# Mutating a minibinder against a 4'-phosphopantetheinyl transferase

The binder covers a surface of helices, strands and loops on a 4'-phosphopantetheinyl transferase family protein from Janibacter, where hydrophobic side chains lie among charged ones. All structures and binding effects described here are computed predictions, and none is an experimental finding.

Target sequence: MRSPSVSTSPALVRWLSVADVDPAWHGLLDAGERGRYEVKGSDAERARFLGAAALMREVAAELAGCDRADVGLHRACPDCAEPHGRPVPTGAAAGWHVSASHSGLHVLVGGAARPLGVDVEVVRTAPPSPRLLERVLAPGEAVPADPEAFAHLWAAKEAYLKAIGTGLALSMSRVVVDAGEVGLRDETHPAGRLTRLDAPDGVVGWLCVL

Starting 68-residue minibinder: MTEDEYWELRALGKLLARKFLRKNISKMDEEELDKEFRKLARKEIPDLTDEQVRIMGEAIRFGDYDEL

Here is the predicted structure of the unmutated complex.
């Protein structure tokens, strides 16, 4: 069930080290983002959030050919219109799509002309518990051979769930991955195409384009 | 606790939060969501310590749900 090698893709993918996050980027945040930034539980969480918000604007600006200061991010949930939904570029970058993920010391952002999701995961040393596996594996899906294989499976399923949007997939166990394709078991949402990303040491990264 | 234990709890919290958020996000503010999510977590996973529940609730409290 490993994805094929990365082929030419219309998606723009950017990585950012948390160490490279510039505190001055706080000025790019809108009021809702500032609220979320301020309640983060640590300096590391704040840096990851800020880096993701800034990098999403940078990626959208590059795609749209505009200044990142002219990019807005609208986060209204499609189900309830509250500001917790997937970020959608607005302003000069309206019409483009972005997705962000952060884990450990890394921020990952993708952008494209089509809906997408990205996910980065630190490869842990301990295997996942049976309790976690039970919530992740689809019926009949093989148990990952080691923690790295688990990180790959998790990141791939997360990328897909982010691509299809908030709240629609209730469990990763309903997500099926096969030969670079991913979808819900009940096929209530579009299938996606998975691409394994070249990732910094110690993490794995995945892209899903619908 | 170890990084692996912390990550495990964050992962479990994220998995439980998706359906919960869909049903409740428009009806509660973040503080109420966190409080109600913690009740759900204890119901779904017996014998959680207060610290473990707090870590699972970070999926709600710190806005991680905006990456769902």
């Amino acid at each position: 069930m490993r994805s094929p090698s990365v082929s030419t893709s219309p998606a723009l993918v950017r990585w950012l080290s948390v160490a490279d996050v510039d505190p001055a980027w706080h000025g790019l945040l809108d009021a809702g983002e500032r609220g979320r930034y301020e309640v983060k539980g640590s300096d590391a969480e704040r840096a990851r959030f800020l880096g993701a918000a800034a990098l999403m604007r940078e990626v959208a600006a590059e795609l749209a050919g505009c200044d990142r200061a002219d990019v807005g991010l609208h986060r209204a949930c499609p189900d309830c219109a509250e500001p917790h939904g997937r970020p959608v570029p607005t302003g000069a970058a309206a019409g483009w799509h972005v997705s962000a993920s952060h884990s450990g010391l890394h921020v990952l952002v993708g952008g494209a002309a089509r809906p997408l999701g990205v996910d980065v995961e630190v490869v842990r040393t301990a295997p996942p518990s049976p309790r976690l596996l039970e919530r992740v594996l689809a019926p009949g899906e093989a148990v990952p051979a080691d923690p790295e294989a688990f990180a790959h499976l998790w990141a791939a399923k997360e990328a897909y769930l982010k691509a299809i949007g908030t709240g629609l997939a209730l469990s990763m166990s309903r997500v099926v991955v096969d030969a670079g394709e991913v979808g819900l078991r009940d096929e209530t949402h579009p299938a996606g195409r998975l691409t394994r990303l070249d990732a910094p040491d110690g993490v794995v990264g995945w892209l899903c384009v619908l | 606790m170890t990084e692996d234990e912390y990550w495990e709890l964050r992962a479990l919290g994220k998995l439980l939060a998706r359906k919960f958020l869909r049903k409740n996000i428009s009806k509660m503010d973040e503080e109420e969501l966190d409080k109600e999510f913690r009740k759900l977590a204890r119901k779904e996973i017996p014998d959680l310590t207060d610290e473990q529940v707090r870590i699972m609730g970070e999926a709600i409290r710190f806005g991680d749900y905006d990456e769902l």

Each variant is made from the running best, initially the starting design, and compared with it. Mutations always refer to the binder.

## L12K/Y65R

What follows from placing positive charges in helix 1 and the C-terminal loop?

Result: L12K/Y65R scores far below the running best. Originally, Leu12 rests against target Arg131 and Leu132, and Tyr65 against target His84. Lysine might be repelled by that arginine, but the variant cannot be placed reliably, so its contacts are unknown.

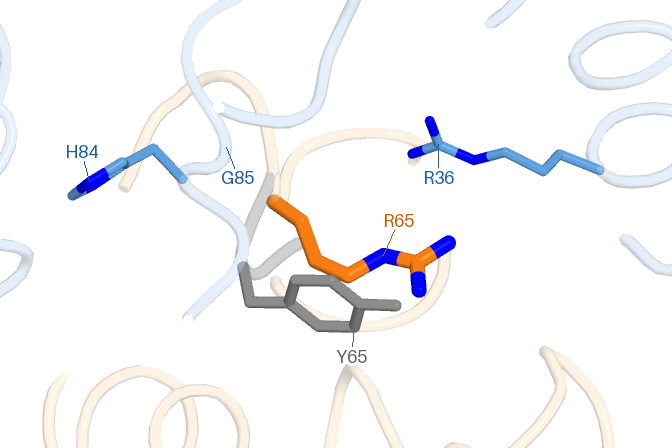
Y65R with target Arg36, His84 and Gly85; close-ups show old side chains in gray, new ones in orange and target residues in blue. Dashes in these pictures mark polar contacts in a single prediction; the text counts only contacts that most of the models share.

## W7Y/I25K

How does helix 1 respond to a smaller aromatic ring and a lysine?

Result: W7Y/I25K leaves predicted affinity about the same and is not kept. Tyr7 retains tryptophan's contact with target Arg124 but loses target Leu132 and Phe150. Lys25 keeps isoleucine's contact with target His84 and adds Cys80. The changes may offset each other or matter little.

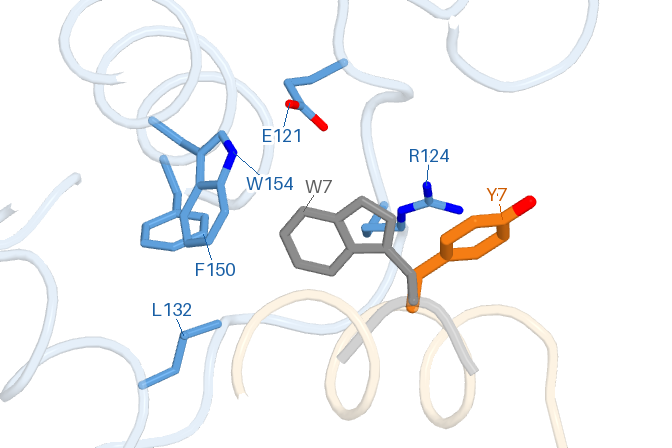
W7Y with target Arg124, Leu132 and Phe150.

## S26M/F62V

What happens with methionine in helix 1 and valine in helix 3?

Result: S26M/F62V is predicted to bind worse. Met26 meets target Glu82, which serine only grazed. Val62 keeps a backbone hydrogen bond to target Lys40 but loses phenylalanine's packing across target Val39, Lys40 and Gly41, a plausible cost of the smaller side chain.

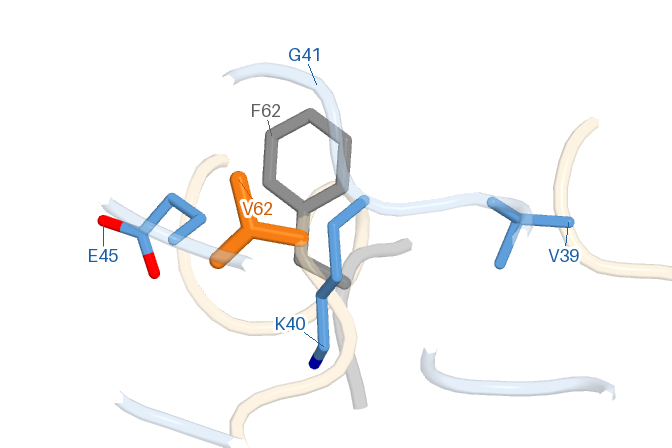
F62V with target Val39, Lys40 and Gly41.

## D64S/E67K

Does a less acidic terminal loop change the prediction?

Result: D64S/E67K scores about level with the running best, which stays. Asp64's salt bridge to target Lys40 and Glu67's hydrogen bond to target His102 disappear without replacement. Relieving repulsion between Asp64 and target Glu45 may compensate.

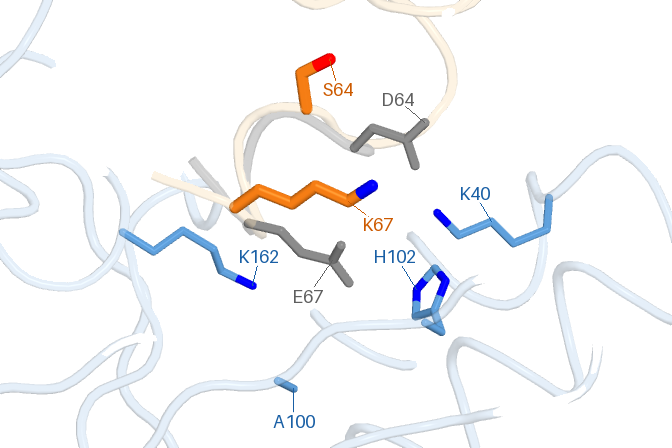
D64S/E67K with target Lys40, His102 and Lys162.

## R18N/E67R

What if helix 1 gives up an arginine and the terminal loop acquires one?

Result: Predicted affinity is essentially unchanged with R18N/E67R, which is set aside. Arg18's salt bridge to target Glu158 goes, and Asn18 lies against target Leu168. Arg67 now pairs with that same glutamate, perhaps balancing the loss.

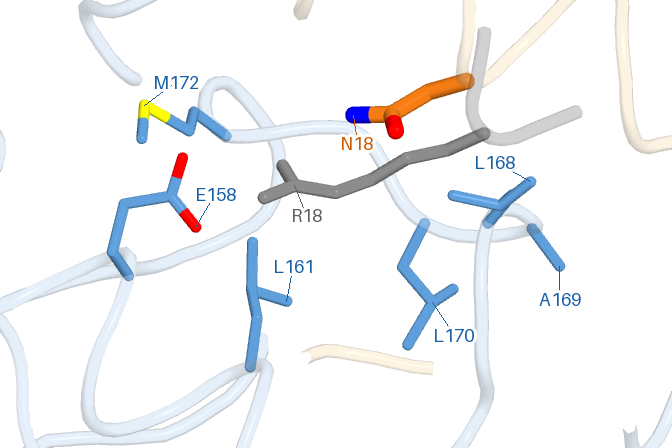
R18N with target Glu158 and Leu168.

## R18Y/I25A

How do tyrosine and alanine fare along helix 1?

Result: R18Y/I25A is predicted to bind more tightly and becomes the running best. Tyr18 trades arginine's salt bridge with target Glu158 for packing along target Gly167, Leu168 and Ala169. Binder Lys14 and Leu15 also reach that leucine, while Ala25 nearly loses target His84. A flat ring appears to suit this uncharged stretch of loop, although the mutations are not tested separately.

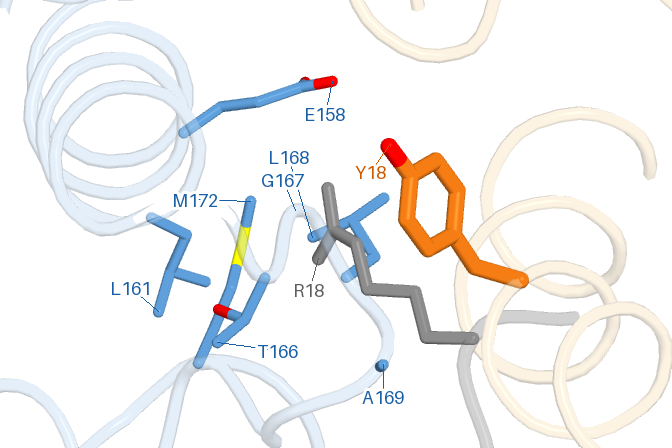
R18Y with target Glu158, Gly167, Leu168 and Ala169.

## L12V/L15M

What comes of exchanging two helix 1 leucines for other hydrophobic residues?

Result: Predicted affinity is lower with L12V/L15M. Val12 touches target Arg135 in place of Arg131 and Leu132. Met15 keeps target Arg135 and Trp154 but loses Leu168 and Met172. Shape seems to matter here as well as hydrophobicity.

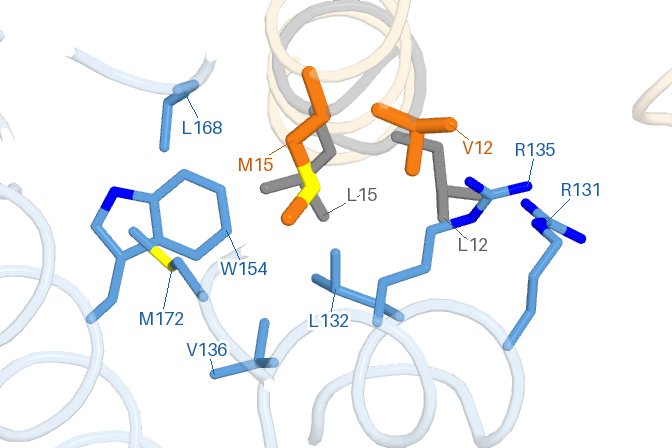
L12V/L15M with target Leu132, Arg135, Trp154 and Leu168.

## E44R/L68D

What is the effect of reversing a helix 2 charge and ending the chain with aspartate?

Result: E44R/L68D is predicted to bind far worse. Glu44 forms a salt bridge and a backbone hydrogen bond with target Arg135, whereas Arg44 hardly reaches it, probably because like charges repel. Leu68 brushes target Lys162, while Asp68 settles against target His102. The binder also shifts, and its Arg22 loses a salt bridge to target Asp79.

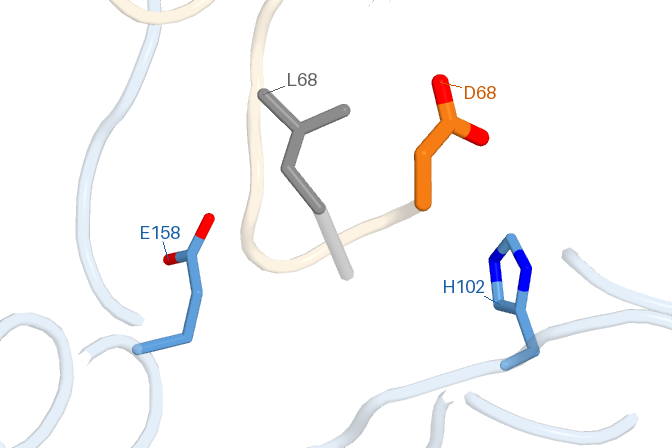
L68D with target His102 and Glu158.

## L15A/D66N

How does the design respond to alanine in helix 1 and a neutral amide in the terminal loop?

Result: L15A/D66N is predicted to weaken binding greatly. Ala15 loses leucine's packing against target Arg135, Trp154, Leu168 and Met172, and the binder moves. Neither Asp66 nor Asn66 holds a steady contact here, so the vacated hydrophobic patch is the likelier cause.

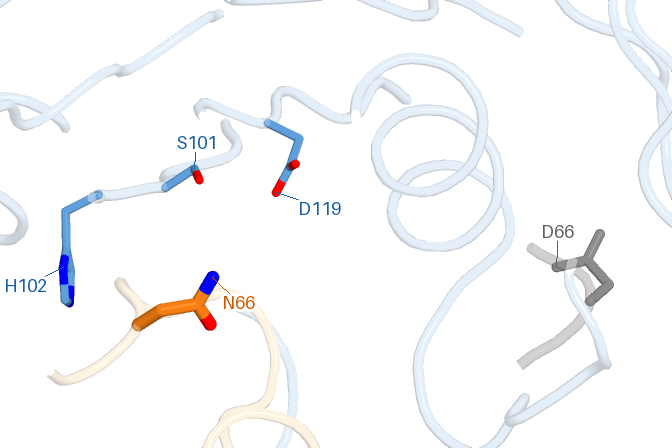
D66N with target Ser101, His102 and Asp119, the old binder overlaid on the new pose.

## E8P/Y18W

What do proline and tryptophan do in helix 1?

Result: E8P/Y18W scores below the running best. Pro8 loses glutamate's hydrogen bonds to target Ser129 and may strain the helix. Trp18 covers target Leu168 and Ala169 but, unlike tyrosine, misses Gly167. Either mutation could contribute.

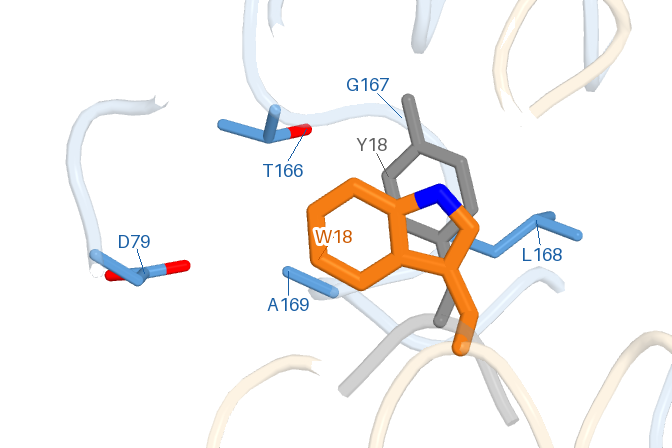
Y18W with target Gly167, Leu168 and Ala169.

## E8D/K23E

What about a shorter acid and a charge reversal in the same helix?

Result: Predicted affinity is higher with E8D/K23E, and both mutations are carried forward. Like glutamate, Asp8 hydrogen-bonds to the side chain and backbone of target Ser129 and leans on target Leu132. Position 23 has no lasting target contact before or after. The contacts do not explain the gain.

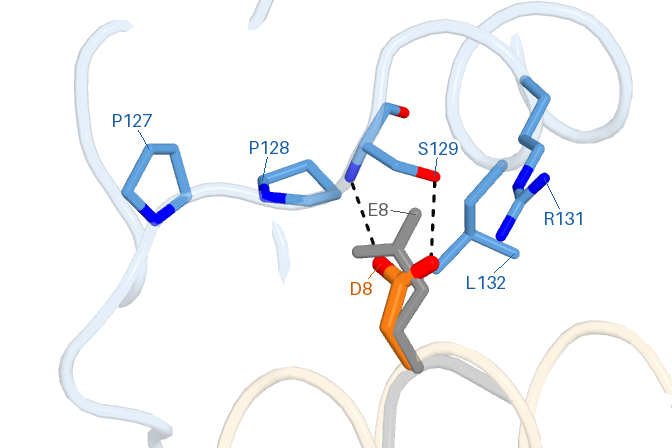
E8D with target Ser129 and Leu132.

## A25I/G57A

What happens when isoleucine returns to helix 1 and helix 3 acquires a methyl group?

Result: A25I/G57A is predicted to strengthen binding, giving a new running best. Ile25 only brushes target His84, which Ala25 no longer steadily touches, and position 57 stays out of contact. Alanine may stabilize helix 3 and so position the following loop. There, Asp64 gains a salt bridge to target Lys40, Tyr65 a backbone hydrogen bond to target Arg36, and Asp66 packing against target Ser101.

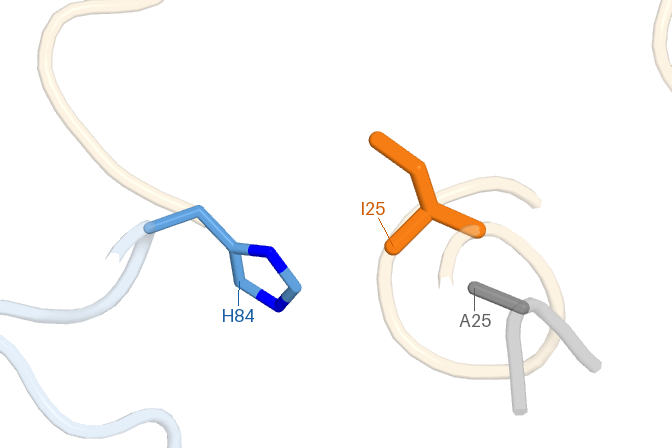
A25I with target His84.

## I45Q/E67K

How do glutamine after helix 2 and lysine near the C-terminus fare?

Result: I45Q/E67K is predicted to bind much more weakly. Gln45 rests on target Arg131, which isoleucine only skimmed. Lys67 loses glutamate's packing against target Arg86 and Lys162, plausibly through repulsion. E67K was tolerated alongside D64S, so the partner mutation or the loop's changed contacts probably matter.

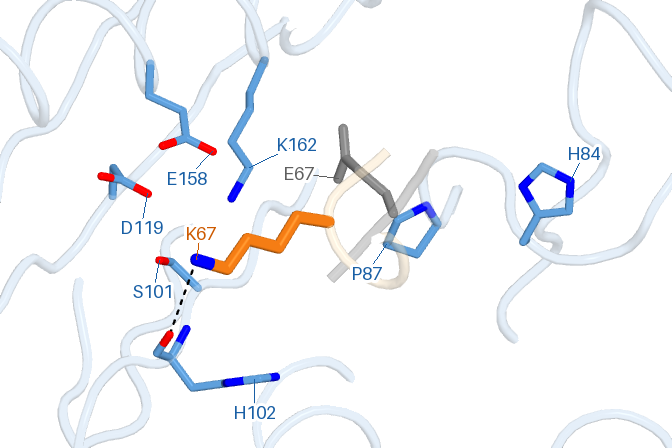
E67K with target His102, Asp119, Glu158 and Lys162.

## A11P/Y65F

What follows from proline within helix 1 and the removal of a loop hydroxyl?

Result: A11P/Y65F is predicted to bind worse. Pro11 keeps alanine's contacts with target Leu132 and Trp154, but lacks the amide hydrogen that a helix uses and may distort it. Phe65 loses tyrosine's hydrogen bond to target Arg36. Since the binder's backbone made that bond, the loss is presumably indirect.

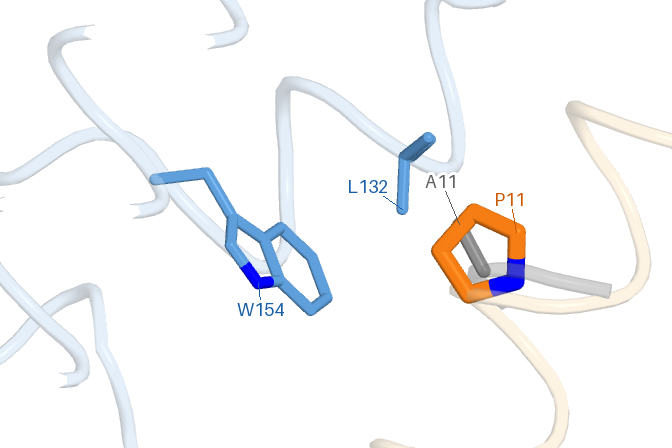
A11P with target Leu132 and Trp154.

## K14Y/R22M

What if two basic residues in helix 1 become neutral?

Result: K14Y/R22M lowers predicted affinity. Tyr14 replaces lysine's salt bridge to target Glu158 with a hydrogen bond and adds packing against target Trp154. Met22 loses arginine's salt bridge to target Asp79 and its hydrogen bond to the backbone of target Thr166. The added packing apparently cannot replace these charge pairs.

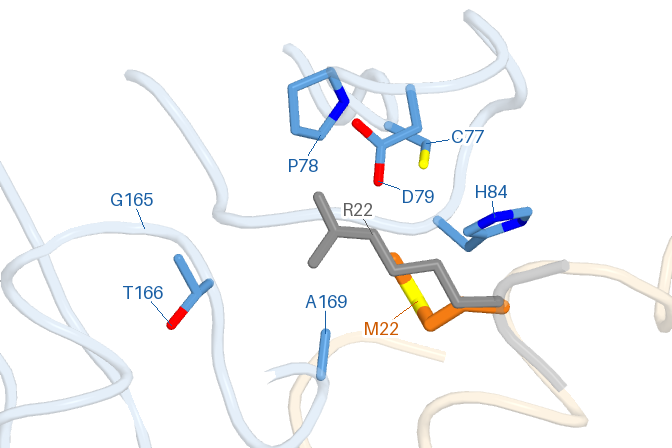
R22M with target Cys77, Asp79, His84 and Thr166.

## L12I/D66K

How does a leucine isomer in helix 1 combine with a charge reversal in the terminal loop?

Result: Predicted affinity is far lower with L12I/D66K. Ile12 preserves the contacts with target Arg131 and Leu132. In the running best, Asp66 lies along a target strand, hydrogen-bonds to target His102 and forms a salt bridge with target Lys162. Lys66 abandons that site for target Arg36 and His84, making the charge reversal the likelier cause.

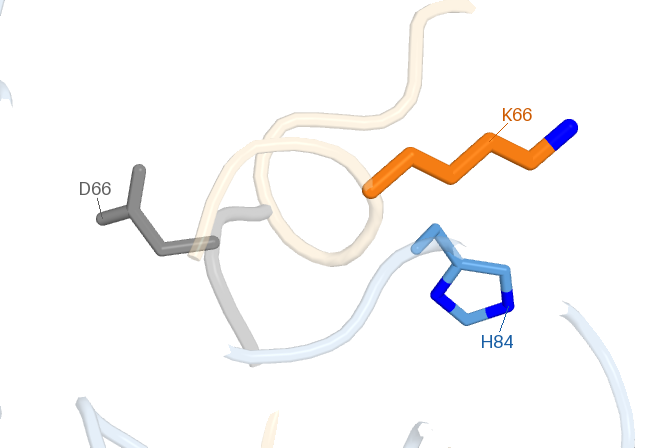
D66K with target His84, the old binder overlaid on the new pose.

## L15R/D64Y

What do arginine in helix 1 and tyrosine in the terminal loop do?

Result: L15R/D64Y scores far below the running best, and the model finds no dependable placement for it. Beforehand, Leu15 sits against target Trp154 and Leu168, and Asp64 pairs with target Lys40 and Arg48. Burying a charge and removing those salt bridges could both be costly.

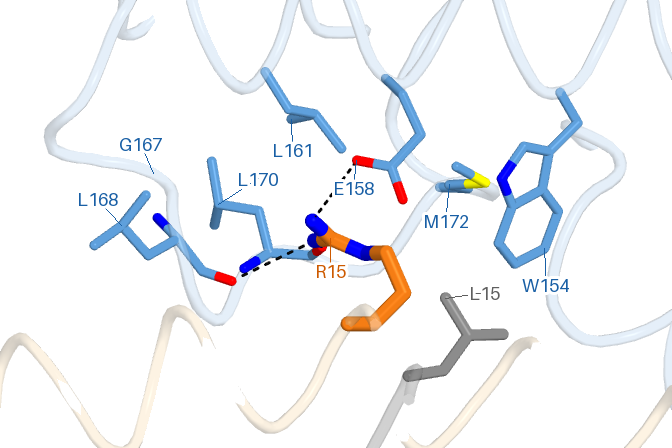
L15R with target Trp154, Leu168 and Met172.

## E67T/L68I

What happens when the chain ends in two beta-branched residues?

Result: E67T/L68I is predicted to bind more weakly. Thr67 exchanges glutamate's packing against target Arg86 and Lys162 for contact with target His102 and a backbone hydrogen bond to that lysine. Ile68 loses leucine's packing and backbone pairing with target His84. Branching near the backbone may hinder the loop's fit.

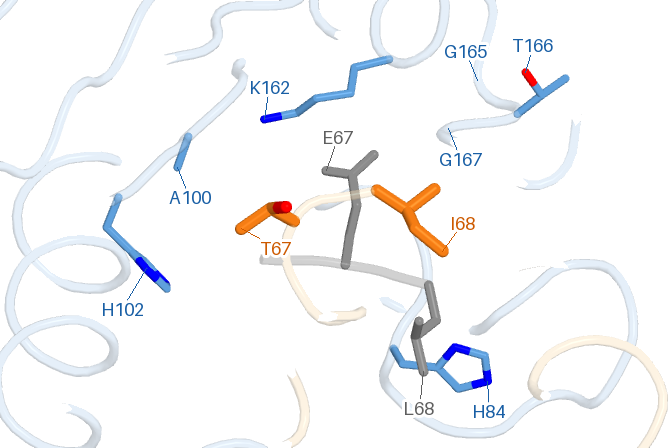
E67T/L68I with target His84, His102 and Lys162.

## The overall best design

The A25I/G57A variant is the overall best and is predicted to bind far better than the start. It carries E8D/R18Y/K23E/G57A, with position 25 back at isoleucine, and its interface is modelled with confidence.

Final sequence: MTEDEYWDLRALGKLLAYKFLRENISKMDEEELDKEFRKLARKEIPDLTDEQVRIMAEAIRFGDYDEL

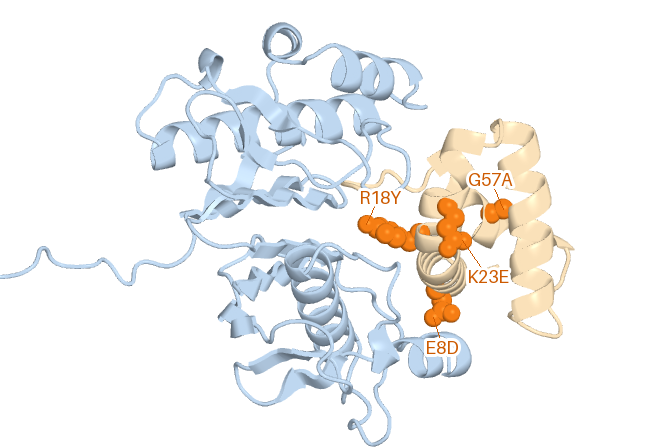
The final complex, with the target in pale blue, the binder in pale orange and side chains that differ from the start as orange spheres.

## What this target wants from a binder

Because the mutations come in pairs, preferences at single positions are inferences. Along helix 1, the predictions favor Leu12 against target Arg131 and Leu132, Leu15 against target Trp154 and Leu168, and Tyr18 across the target loop from Gly167 to Ala169. Around this core, they favor an acid at position 8 for target Ser129, and basic residues at 14 and 22 for target Glu158 and Asp79.

Elsewhere, they favor Glu44 beside target Arg135 and an acidic terminal loop in its final arrangement: Asp64 by target Lys40 and Arg48, Asp66 and Glu67 by target Lys162, and then Leu68 against target His84. They disfavor prolines within helix 1, charged or smaller replacements for its two interface leucines, valine in place of Phe62, and positive charges facing the target's basic residues.